Student: The target is an ester cyclase from Actinomycetes: MTVTSAASCAALVRRFYAEIWNRWDDALVDELLDAELVFRGSLGVRVRGRAGFRAYRDKIRAAFPDFHNELVEVVAYGERVAARLEYSGTCRGSVLGLPPTNRRVSYSGAAFFQLRAGRIARVWVLGDVDSLRRQLLQPAG

The starting minibinder is: SLSIPQMLILAYIAVVPERAANGESDDDLDEEDADERFEEIIERAIEIVMRLVGPEEFSNRFLN

Predicted structure:
């Protein structure tokens, strides 16, 4: 096992958000994510593997085609990375059991990463789902 | 004042070195043990923040 620096682990997490999420780059999923990934997103149940992650990301994209992750802080310790995010998007599809609203939402969260052999192996996202839900439920103007 | 995500990051930072100082190095763990440690550290950080802000405020917002 090659020892991976904290700086390179943080850089990998920055690429995860910048490329896989913010640019919807599908090819980098195989490069950046471990084949046995466990991804626990704030809007759903745990998903497993690259295919499970793609399905989750595609569901988010369908609900929020302009979904954006603003990475506010990143801290790395060995192969563990913690990140603070500001999420935003416009609701164009169903999410949280609610119909599309065309509302713009913005909410915050933290995400925790375990890297292994130069790839992301575990992710746990703790997003402010209550804030998201309240924004989606506001009466339409 | 600090947001709950900021508190989570700070609590995480406090827990990670504590686990390492107790002889729990990532270099010494197999994959299953490292996965357990990952969840334990995050669960501990969650506990710290829930104690600070109250479980209802945290659970209503960040757990599902």
């Amino acid at each position: 096992m090659t020892v991976t620096s904290a700086a390179s682990c943080a850089a990998l997490v920055r690429r995860f958000y910048a490329e896989i999420w913010n640019r919807w780059d599908d090819a980098l999923v195989d490069e950046l994510l471990d084949a046995e990934l466990v991804f626990r997103g704030s809007l759903g149940v745990r998903v497993r593997g690259r295919a499970g992650f793609r399905a989750y990301r595609d569901k988010i994209r369908a609900a929020f085609p302009d979904f954006h992750n603003e990475l506010v802080e990143v801290v790395a310790y060995g192969e563990r990375v913690a990140a603070r995010l500001e999420y935003s998007g416009t609701c164009r599809g169903s999410v949280l059991g609610l119909p599309p609203t065309n509302r713009r939402v913005s909410y915050s969260g933290a995400a925790f990463f375990q890297l292994r052999a130069g790839r992301i192996a575990r992710v746990w996202v703790l997003g402010d789902v209550d804030s998201l839900r309240r924004q989606l439920l506001q009466p339409a103007g | 004042s600090l947001s709950i995500p900021q508190m989570l990051i700070l609590a995480y930072i406090a827990v990670v070195p504590e686990r390492a100082a107790n002889g729990e190095s990532d270099d010494d763990l197999d994959e299953e043990d490292a996965d357990e440690r990952f969840e334990e550290i995050i669960e501990r950080a969650i506990e710290i923040v829930m104690r600070l802000v109250g479980p209802e405020e945290f659970s209503n917002r960040f757990l599902n």

How does it sit?

Tutor: Its first two helices lie across the target's strands, covering Ala82, Phe112, Trp124 and Leu126. Acidic binder residues pair with surrounding target arginines, and the third helix reaches target Asp128 and Asp130. All structures and outcomes here are computed, not measured, so real binding may differ.

Student: What about the binder swaps A34E and R61Q?

Tutor: Ala34, in helix 2, grazes target Arg80 and Gln114; Arg61, in helix 3, forms a salt bridge with target Asp128. Predicted affinity is about level, so the start remains the incumbent. Gln61 loses that bridge but retains backbone hydrogen bonding, while Glu34 pairs with target Arg116, perhaps compensating.

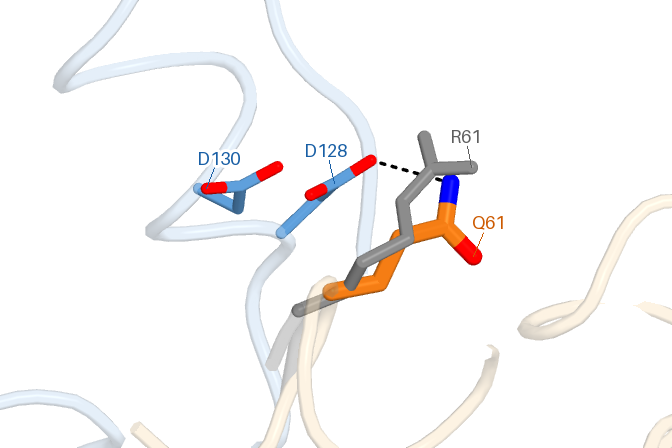
R61Q beside target Asp128 and Asp130, with the old side chain gray, the new orange and target residues blue. In every panel, a dashed line is a polar contact in that particular model; a bond that most other predictions lack is treated as absent in the text.

Student: And L8F with R37Y?

Tutor: Leu8, in helix 1, touches target Ala110 and Leu126; Arg37, in helix 2, sits near the like-charged target Arg80. The calculation favors neither design, and the incumbent stays. The pose shifts, with Phe8 meeting target Phe112, Trp124 and Leu126, and Tyr37 brushing target Gln114. Contacts lost elsewhere may offset the gains.

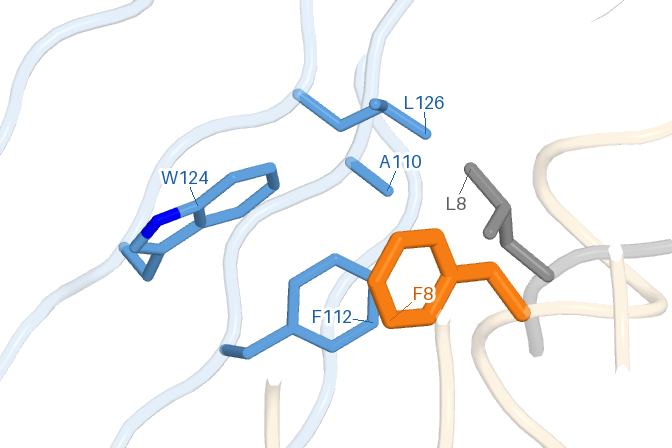
L8F among target Ala110, Phe112, Trp124 and Leu126.

Student: What do P5T and F38Y do?

Tutor: Pro5 rests on target Arg84, Ser108 and Gly109; Phe38 nestles between target Phe112–Gln114 and Arg122–Trp124. The pair is predicted to be harmless but isn't kept. Thr5 adds target Ala110, and Tyr38 hydrogen-bonds to the target backbone, its ring apparently preserving enough packing.

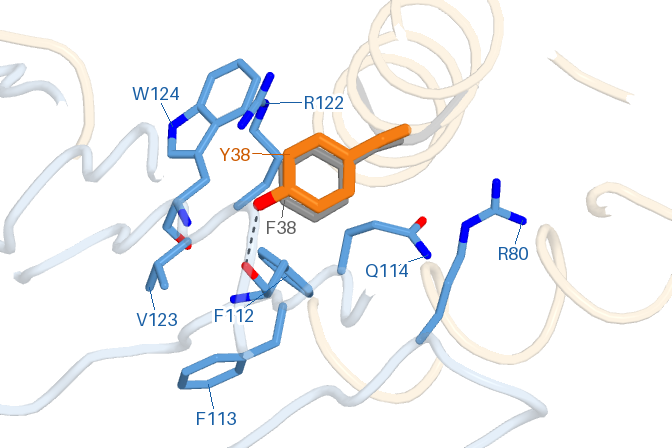
F38Y among target Phe112, Gln114, Arg122 and Trp124.

Student: How about E31Q with F38L?

Tutor: Glu31, in helix 2, pairs with target Arg116, and Phe38 spans those strands. This variant comes out behind in the prediction. Gln31 bonds to target Glu36's backbone but loses the salt bridge, and Leu38 retains only target Arg122. Either loss could matter.

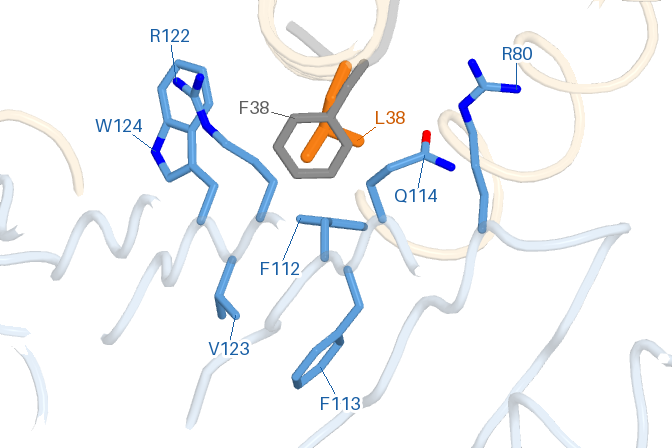
F38L beside target Phe112, Arg122 and Trp124.

Student: I9M and A34P?

Tutor: Ile9, in helix 1, covers target Ala82, Ala83 and Phe112, while Ala34 hardly reaches the target. Predicted affinity is lower. Met9 trades target Phe112 for Glu73 through Val75. Pro34 makes no lasting contact and, lacking a backbone amide hydrogen, may disturb its helix.

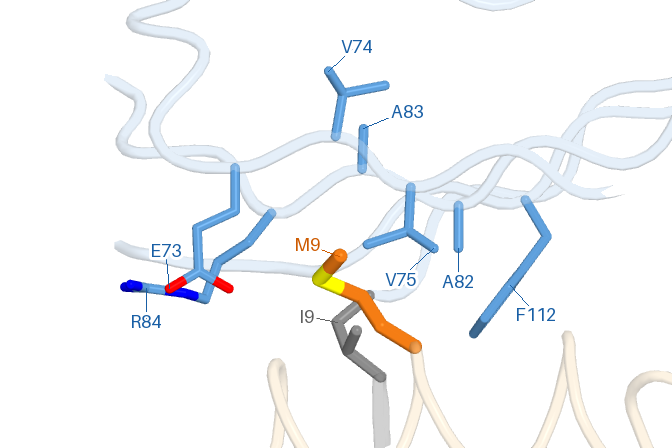
I9M near target Glu73, Val75, Ala82 and Phe112.

Student: What happens with Y12L and E43L?

Tutor: Tyr12, in helix 1, lies against target Arg80, Ala82 and Phe112; Glu43, in helix 2, touches target Trp124. The calculation strongly disfavors this variant. It cannot be placed reliably, so its contacts are unknown. Losing the ring is one plausible cause.

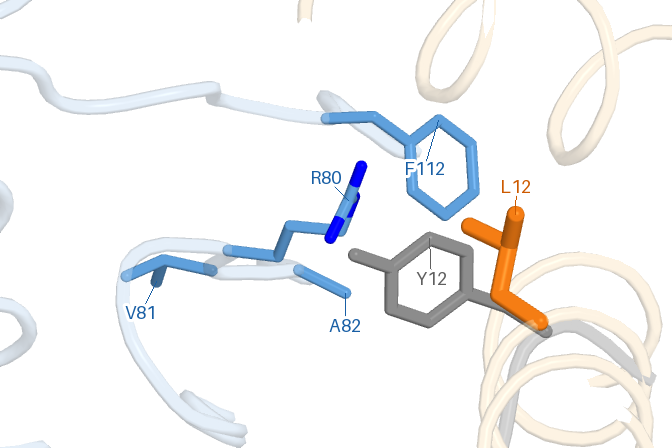
Y12L laid onto the earlier pose, near target Arg80, Ala82 and Phe112.

Student: And E31D with D35Q?

Tutor: Glu31 pairs with target Arg116, and Asp35, a turn along, with target Arg116 and Arg122. The variant is predicted to bind better and becomes the incumbent. Asp31 bridges both arginines despite nearby target Glu36, while Gln35 touches target Val38 and hydrogen-bonds to Arg122. A short acid and a neutral amide may share this basic patch better, though neither swap is isolated.

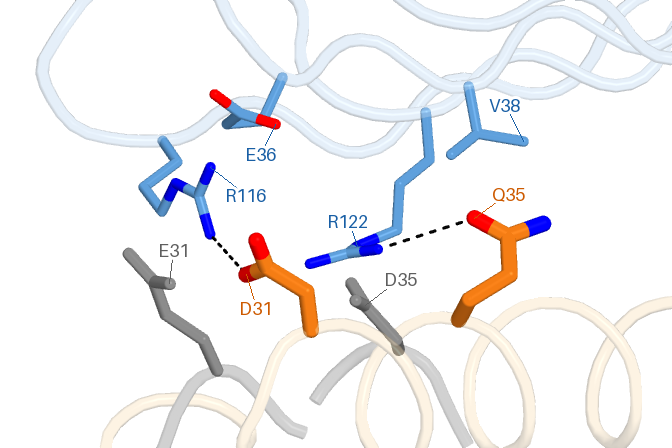
E31D and D35Q with target Glu36, Val38, Arg116 and Arg122.

Student: What about I46V alone?

Tutor: Ile46, in helix 2, contacts target Trp124 and Leu126. Predicted affinity hardly moves, and isoleucine stays. Val46 only skims target Leu126, suggesting that this packing contributes little.

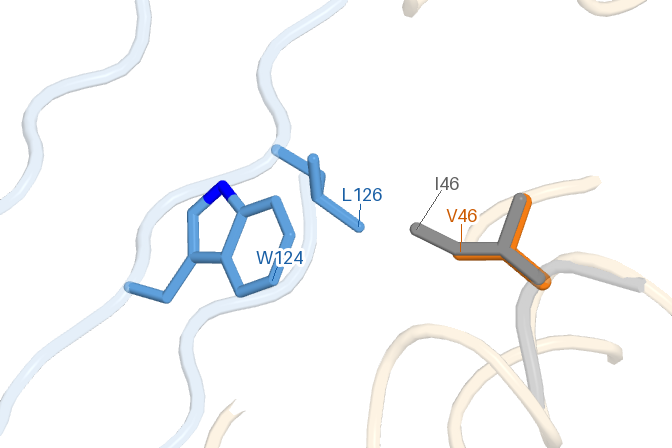
I46V beside target Trp124 and Leu126.

Student: I9A with D31E?

Tutor: Ile9 sits over target Ala82 and its neighbors; Asp31 engages target Arg116 and Arg122. Together the swaps are predicted to be harmful. Ala9 reaches only target Ala82, while Glu31 keeps both bridges but loses a backbone hydrogen bond with target Arg122. Thinner packing, that lost bond or both may be responsible.

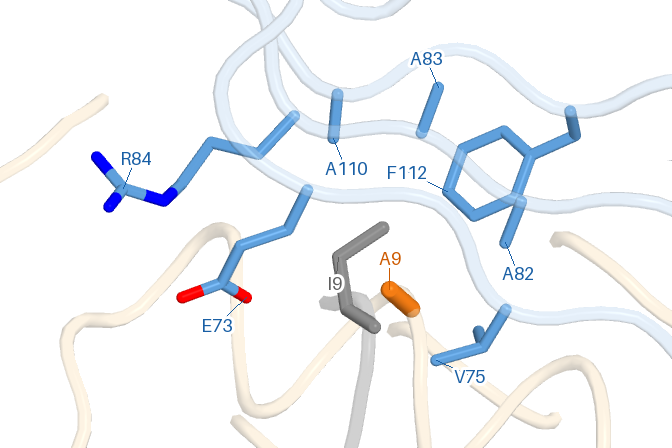
I9A near target Ala82, Ala83 and Phe112.

Student: How does N60R fare?

Tutor: Asn60, in helix 3, just brushes target Asp130. The swap comes out ahead in the prediction and is carried forward. The longer, positive Arg60 forms a salt bridge with that aspartate, which probably outweighs repulsion from target Arg134.

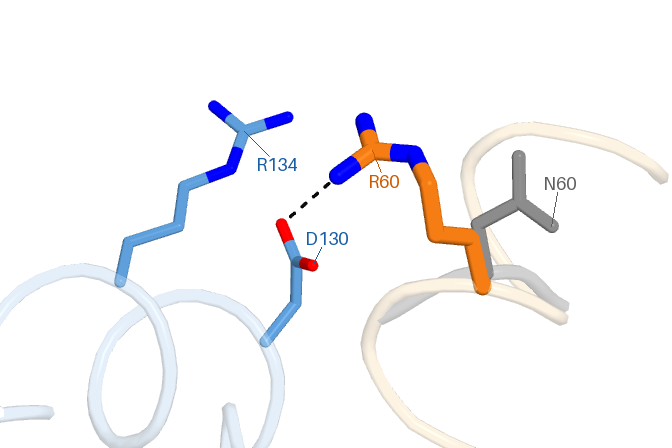
N60R with target Asp130 and Arg134.

Student: And Q35D with F38L?

Tutor: Gln35 touches target Val38 and Arg122; Phe38 lies by target Phe112 and Trp124. Predicted affinity is far lower. Asp35 gains a bridge to target Arg122, but Leu38 meets only target Arg80 and Gln114. Both Leu38 variants fall behind, hinting that the ring matters, although each carries another swap.

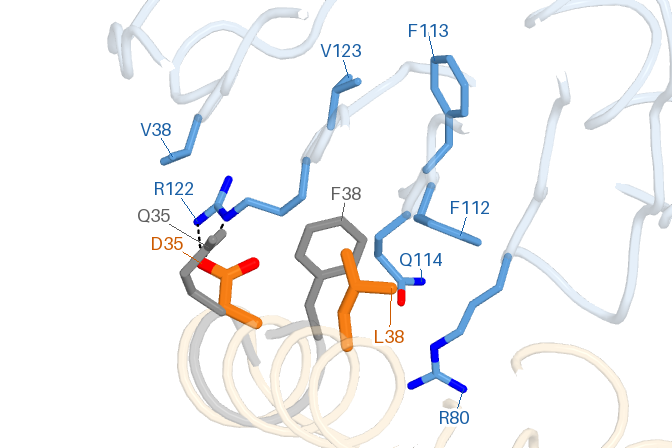
Q35D and F38L near target Val38, Arg80, Phe112 and Arg122.

Student: What does I42V do?

Tutor: Ile42, in helix 2, rests on target Phe112 and Trp124. The swap is predicted to be harmless, leaving the incumbent in place. Val42 touches both rings, so the extra carbon seems dispensable.

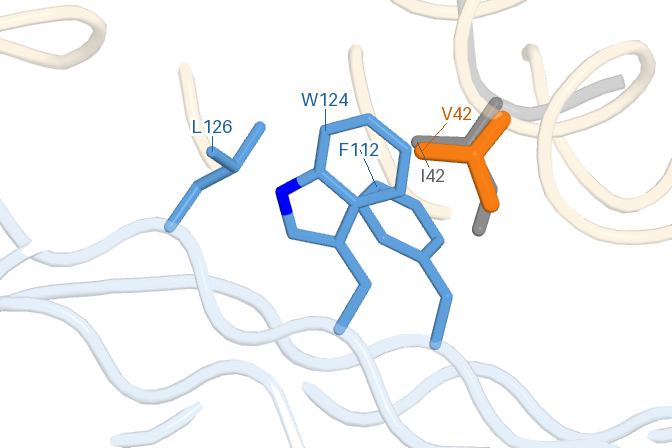
I42V beside target Phe112, Trp124 and Leu126.

Student: Y12I with R37K?

Tutor: Tyr12 contacts target Ala82 and Phe112, while Arg37 grazes target Arg80. This variant is predicted to bind much worse, and no dependable placement emerges. Since R37K preserves the charge, losing tyrosine is the likelier cause, though unproven.

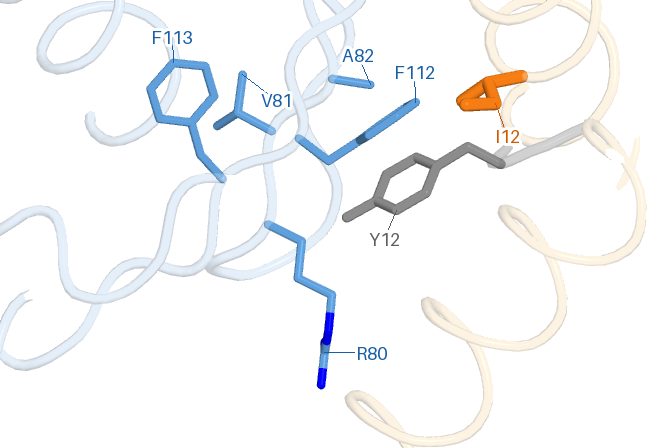
Y12I laid onto the earlier pose, near target Ala82, Phe112 and Phe113.

Student: What about P17K with I42V?

Tutor: Pro17, in helix 1, touches target Tyr77, and Ile42 touches target Phe112 and Trp124. The calculation favors this pair, and both join the incumbent. Lys17 and Val42 keep those same partners. Because I42V alone is neutral, the gain seems to need Lys17, but the contacts don't explain why.

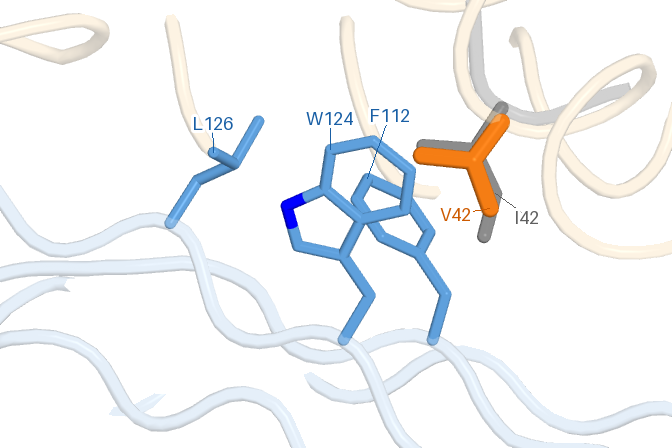
I42V with target Phe112, Trp124 and Leu126.

Student: I9V and R37K?

Tutor: Ile9 now touches target Glu73, Val75 and Ala82 through Arg84; Arg37 skims target Arg80. The prediction is essentially a tie, and neither swap is kept. Val9 retains all but target Glu73, apparently enough, while Lys37 leaves a positive charge near target Arg80.

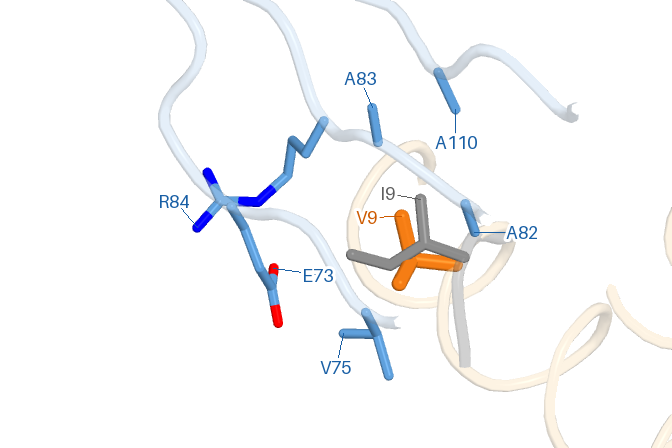
I9V among target Glu73, Val75, Ala82 and Arg84.

Student: And L8K with E39L?

Tutor: Leu8 lies on target Ala110, Phe112 and Leu126; Glu39, in helix 2, pairs with target Arg46 and touches Trp124. The variant comes out far behind in the prediction. Lys8 keeps the same nonpolar neighbors, probably at the cost of burying a charge, while Leu39 keeps target Trp124 but loses the salt bridge.

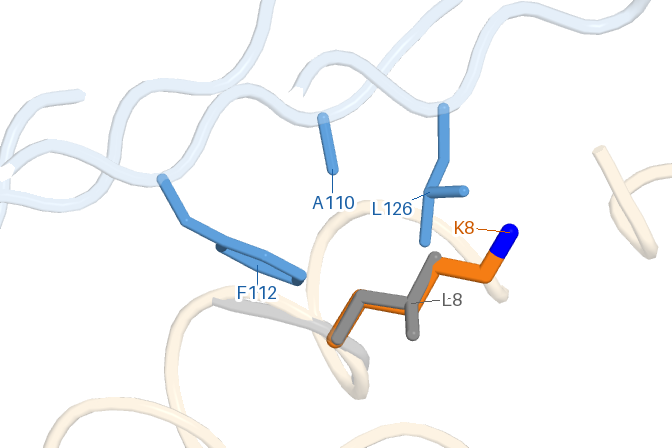
L8K against target Ala110, Phe112 and Leu126.

Student: Which design is best overall?

Tutor: The one carrying P17K, E31D, D35Q, I42V and N60R. It is predicted to bind far better than the start, with a confidently modelled interface: SLSIPQMLILAYIAVVKERAANGESDDDLDDEDAQERFEEIVERAIEIVMRLVGPEEFSRRFLN

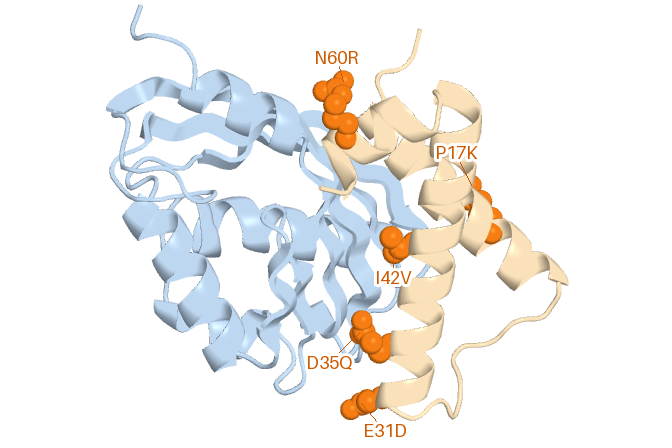
The final complex, target pale blue and binder pale orange, with side chains that differ from the start as orange spheres.

Student: So what does this target want from a binder?

Tutor: The predictions favor a nonpolar center over target Ala82, Phe112, Trp124 and Leu126. On the binder, that means aromatic rings at 12 and 38, leucine or phenylalanine at 8, and isoleucine or valine at 9, 42 and 46. Around it they favor binder Asp31 and Gln35 at the target's Arg116 and Arg122 patch, Glu39 facing target Arg46, Arg60 facing target Asp130, and Lys17 beside target Tyr77.

They disfavor variants that remove either ring, put charge at binder position 8, use alanine or methionine at 9, or place proline at 34. Those warnings all come from paired swaps, so individual blame remains an inference.